A minibinder against the curli assembly protein CsgC

The target is CsgC from Paracoccaceae, possibly a single domain of the protein: MPSCAKLGTGVLAGLIAGTVACADDSPVSTIELTRLDGALRIEGFVSGGTGEATARLEIQHSGSGGNMTTRQARTLMLQQGARFSVASTQINFDTTSTLAVDLVVEAADGIVAHSQTRITREAD

The starting binder has 67 residues: MEIIIDGDFNEVEIIVKLGKKKFKIKLKNKDKGKPKTVKLKFPKDDDNPKESIEKVPGVEVEFEELN

The site consists mainly of two target strands, one running from G66 to T75 and the other from S88 to N92, with neighbouring loop residues G65, V86 and A87. The binder lays a strand along each. Its first strand makes backbone hydrogen bonds to target S88 and Q90, and its second to N67, T69, R71 and A73. Binder M1, I3 and I14 gather around target M68, while binder D8 and E13 form salt bridges with target R74 and R71, respectively.

All structures and binding effects described here are computed, and none is an experimental measurement. Each design makes a swap in the binder and is compared with the best design so far, which I call the reference.

The first design, I5F, is predicted to be damaging. In the starting binder, I5 sits in the first strand and rests against target T89. With phenylalanine there, the model cannot place the binder with confidence, so there are no new contacts to read. Isoleucine is compact, β-branched and well suited to a strand, and the larger ring may simply not fit. The starting binder remains the reference.

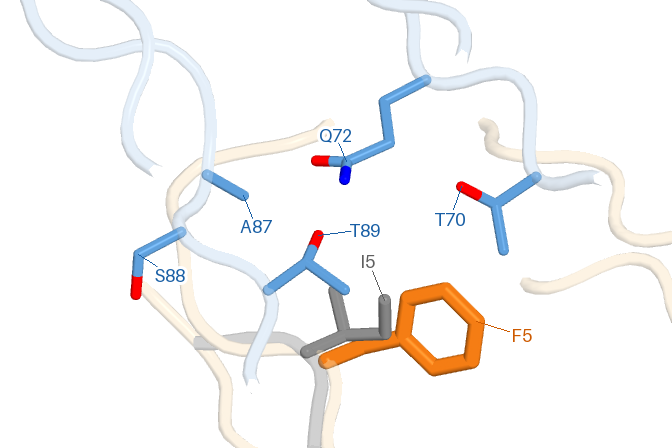
I5F laid onto the earlier design's pose, with the old side chain in gray, the new one in orange and target T70, Q72, A87, S88 and T89 in blue. Here and below, any dashes link polar atoms that lie close in one sampled model; the text counts only contacts that most of the models share.

One residue earlier, I4K is predicted to be advantageous. Binder I4 makes a backbone hydrogen bond with target Q90 and also leans against that residue. Lysine keeps the bond but gives up the packing, and binder I5 loses its contact with T89, so the contacts do not explain the gain. Neighbouring side chains in a strand point to opposite faces, and position 4 may lie on a more exposed face that suits a polar residue. I4K is carried forward in the new reference.

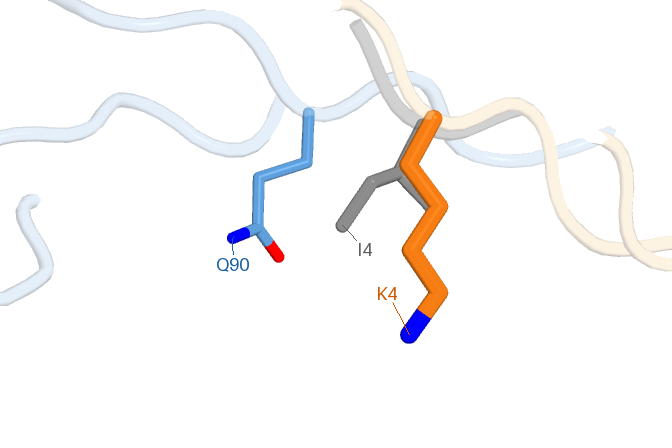
The I4K swap beside target Q90.

For E2D the predicted effect is negative. Binder E2, near the start of the first strand, has a hydrogen bond to target N92 that involves the backbone. The shorter aspartate pairs with N92 backbone to backbone and lies against it, but binder M1 loses touch with target G65, and I3 with T89 and I91. Aspartate is a poorer strand former than glutamate and may unsettle this end of the strand. The reference keeps E2.

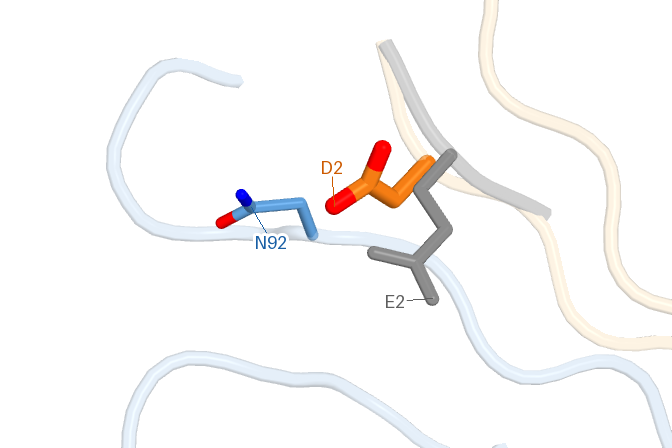
The E2D swap beside target N92.

F9E is predicted to be severely damaging. Binder F9 lies in the loop between the two interface strands, with its ring against target A87, and the glutamate version has no reliable placement on the target. An alanine offers a small nonpolar surface that a ring can cover, and has no side-chain group to compensate a charge. Losing that cover is a plausible cause, and the swap is dropped.

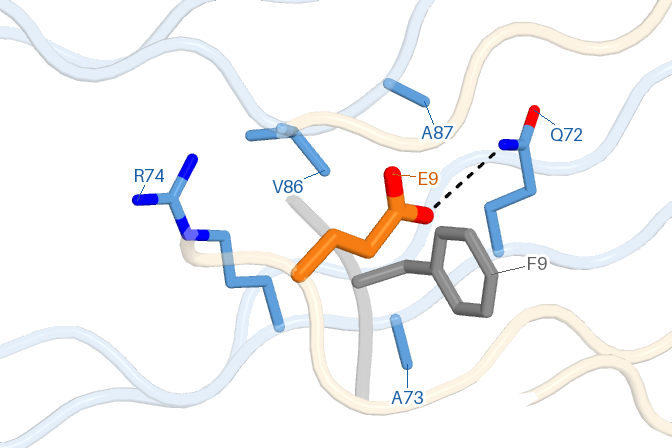
The F9E swap with target Q72, A73, R74, V86 and A87.

Lengthening an acid in the first strand, D6E, has a negative predicted effect. Both residues make the same backbone hydrogen bond with target S88, and binder D8 even gains a hydrogen bond to R74. Nothing in these contacts accounts for the decline. Aspartate often helps a chain turn out of a strand, which could matter just ahead of the loop, but that is conjecture. D6 stays.

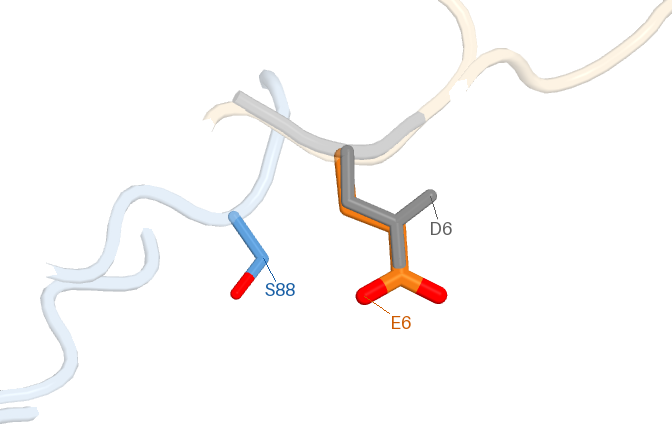
The D6E swap beside target S88.

The design with L18F is predicted to be strongly damaging. Binder L18, in the second strand, only grazes target G65, yet phenylalanine leaves the whole complex without a dependable pose. So faint a contact hardly explains so large a loss. The ring may instead disturb the binder's own packing or crowd the end of the strand. The reference is unchanged.

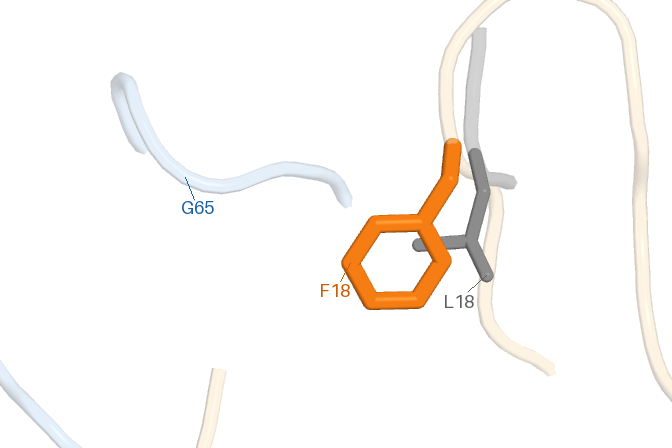
The L18F swap near target G65.

N10D is predicted to be strongly advantageous. Binder N10, at the start of the second strand, pairs with the backbone of target A73 and hydrogen bonds to T75, including its backbone. Aspartate is nearly the same shape and retains all of this. It also settles against target R74, while binder D8 gains a backbone hydrogen bond with A87. A negative charge near the arginine is probably favorable, although D10 itself makes no salt bridge, and the loop appears better seated. The reference becomes I4K/N10D.

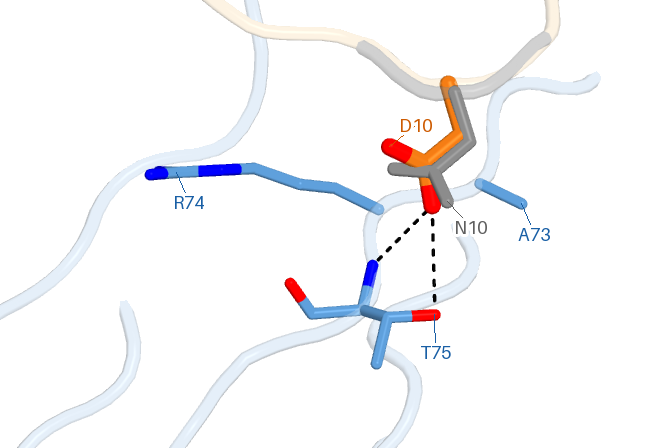
The N10D swap with target A73, R74 and T75.

Back in the loop, the predicted effect of F9P is strongly negative. The phenylalanine rests on target A87 in the reference, whereas the proline design cannot be positioned with any certainty. Proline is largely nonpolar, but it has much less reach, restricts the backbone and lacks an amide hydrogen. As with glutamate, the missing aromatic ring may be the main problem. The swap is not kept.

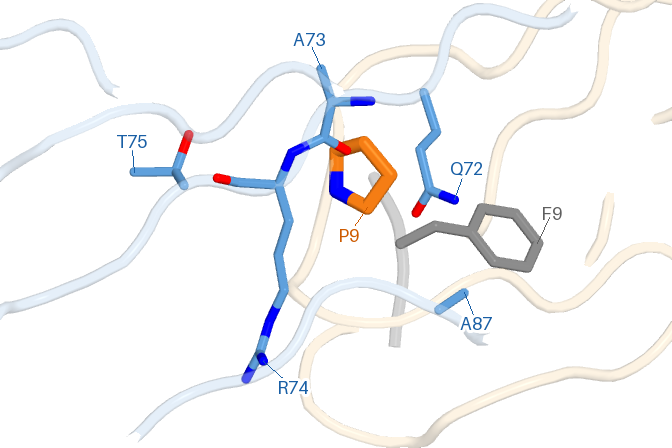
F9P laid onto the earlier design's pose, with target Q72, A73, R74, T75 and A87.

F9Q, at the same position, is predicted to be very damaging. Again the contact with target A87 gives way to an uncertain pose. Glutamine is neutral and flexible, so neither charge nor backbone restriction can explain all three replacements. What they have in common is the loss of a large hydrophobic ring, which I infer anchors the loop. F9 stays in the reference.

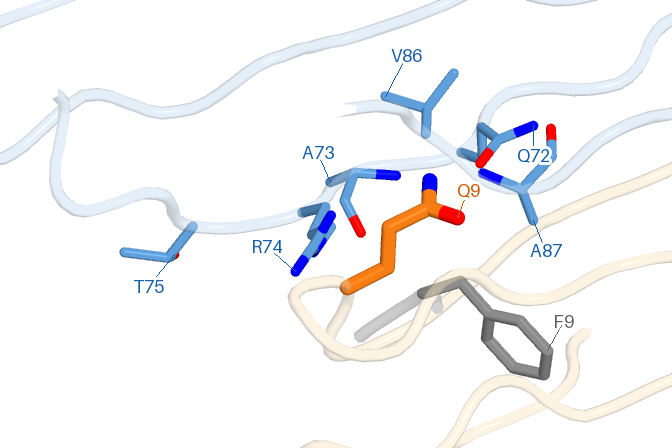
F9Q laid onto the earlier design's pose, with target Q72, A73, R74, T75, V86 and A87.

In the second strand, I14T has a large negative predicted effect. Binder I14 lies across target M68 and T70. Threonine still touches M68 but trades the packing against T70 for a hydrogen bond, and binder I3 now contacts T70. Since both residues are β-branched, the likely cost is the loss of nonpolar bulk beside the methionine, which the new bond does not repay. The reference retains I14.

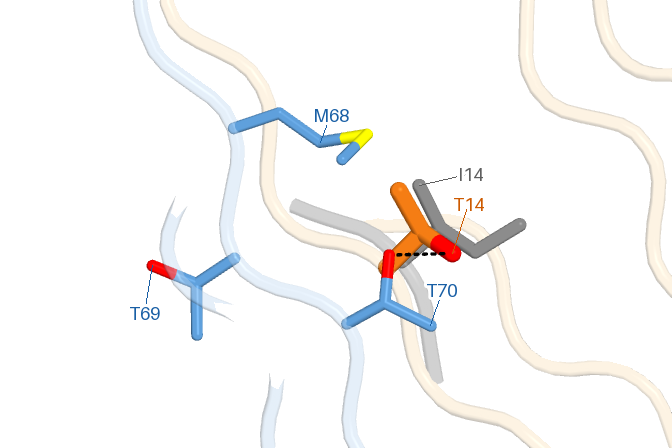
The I14T swap with target M68, T69 and T70.

K44L is predicted to be advantageous. Binder K44 sits in a loop outside the two interface strands and just brushes target G65, and leucine has no consistent contact with the target at all. The interface therefore offers no direct explanation. The swap may steady the binder's own loop or remove an unhelpful charge. It is carried forward, making the reference I4K/N10D/K44L.

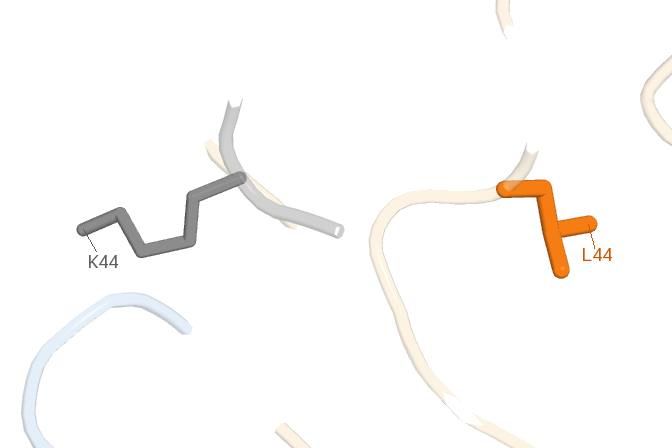
K44L with the old binder laid onto the new pose, where no target residue is close enough to be drawn.

V16I, which adds a single carbon, is predicted to be severely damaging. Binder V16, in the second strand, sits against target M68. The larger isoleucine makes only glancing contact with M68 and N67, while binder M1 picks up a contact with N67. That a bigger side chain packs less well suggests a tight space, in which extra bulk shifts the fit. V16 is retained.

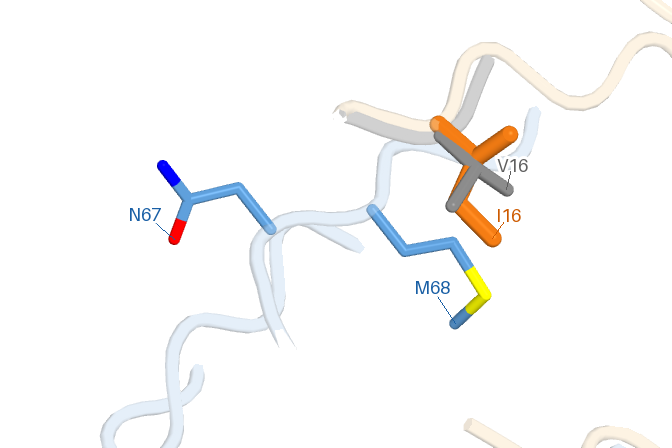
The V16I swap with target N67 and M68.

I14T is tried again, now on the reference containing L44, and the predicted effect is strongly negative. As before, threonine keeps the contact with target M68 and hydrogen bonds to T70 where isoleucine lay against it. This time binder M1 gains a contact with N67, but the hydrogen bonds from binder E2 to target N92 and from binder D8 to target A87 disappear. The same result in two backgrounds supports a need for hydrophobic bulk here, and the swap is again dropped.

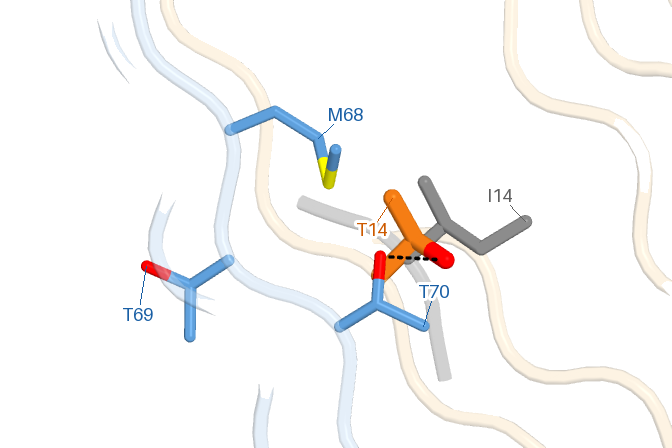
I14T in the L44 background, with target M68, T69 and T70.

Restoring the original residue with K4I is predicted to be highly damaging. The backbone bond with target Q90 persists and isoleucine regains its packing there, but binder M1 loses target G66, and E2 loses its hydrogen bond to N92. Lysine is thus favored whichever way the swap is made, even though it has less contact with Q90. In this background isoleucine seems to loosen the start of the strand. The reference keeps K4.

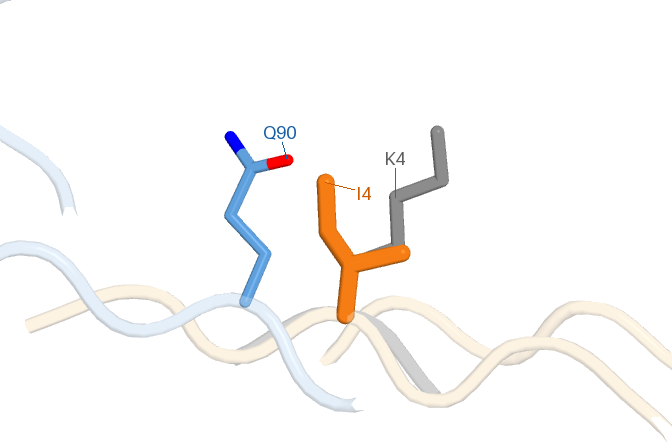
The K4I swap beside target Q90.

On the current reference, E2D has a negative predicted effect. Aspartate keeps the hydrogen bond that glutamate makes to target N92 and adds backbone pairing and packing with it. No contacts are lost elsewhere, so the losses seen with the earlier E2D cannot be the whole explanation. The weaker strand preference of aspartate would fit both designs, though the contacts do not show it. E2 stays.

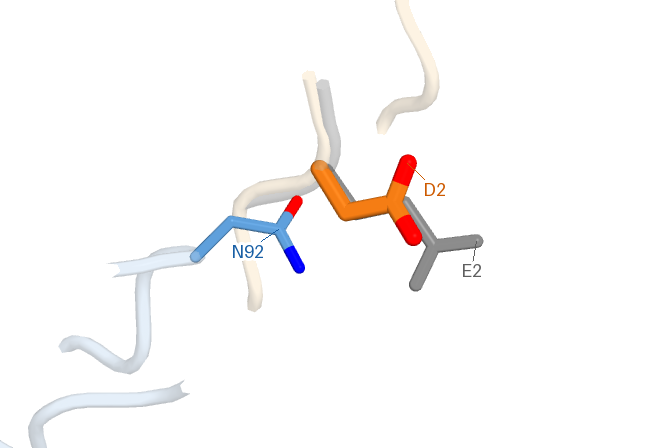
E2D in the I4K/N10D/K44L background, beside target N92.

E11Y is predicted to be tolerated, with essentially no net change. Binder E11, in the second strand, contributes a backbone hydrogen bond with target A73. Tyrosine preserves it, lies against A73 and reaches out to hydrogen bond with target R56. Meanwhile binder L44 gains contact with G65, and I3 loses T89. These changes may offset one another, or the backbone bond may be what chiefly matters here. The swap is not carried forward.

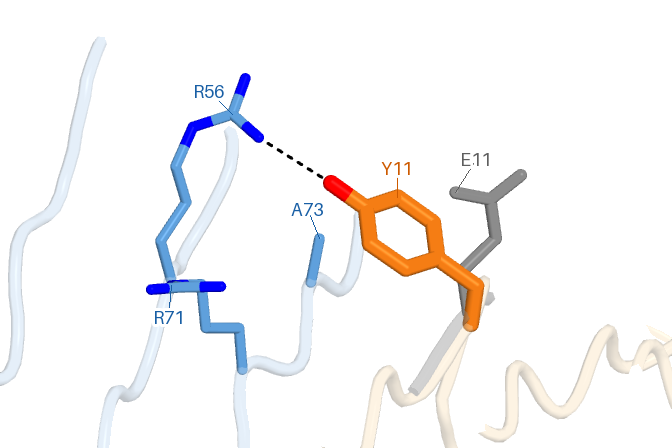
The E11Y swap with target R56, R71 and A73.

The best design overall is I4K/N10D/K44L, which has a confidently modelled interface and is predicted to bind far better than the start: MEIKIDGDFDEVEIIVKLGKKKFKIKLKNKDKGKPKTVKLKFPLDDDNPKESIEKVPGVEVEFEELN

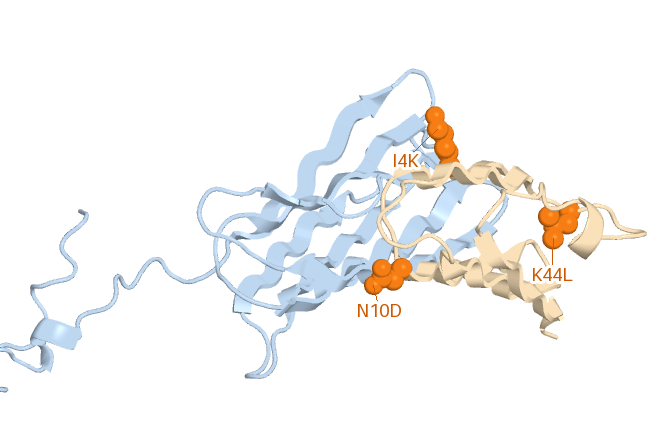
The whole final complex, with the target in pale blue, the binder in pale orange and the side chains changed by I4K/N10D/K44L as orange spheres.

For this target, the predictions favor a binder that pairs its backbone with both target strands and fits nonpolar side chains closely around M68, T70, T89 and I91. Binder M1, I3, I5, I14 and V16 supply that surface. Among the residues tried, isoleucine is preferred at 5 and 14 and valine at 16. At the loop end, the predictions favor phenylalanine at 9 over target A87 and aspartate at 10 beside R74 and T75, which gives the largest gain. The salt bridges from binder D8 to R74 and from E13 to R71 are present in both the starting and final designs, though neither was tested by a swap.

For reasons less evident from the contacts, the predictions also prefer glutamate at binder position 2, lysine at 4, aspartate at 6 and leucine at 44, while position 11 accepts glutamate or tyrosine. They argue against added bulk at 5, 16 or 18, a smaller polar residue at 14, and giving up the ring at 9. An extra hydrogen bond or contact is not enough by itself to improve predicted binding at this site.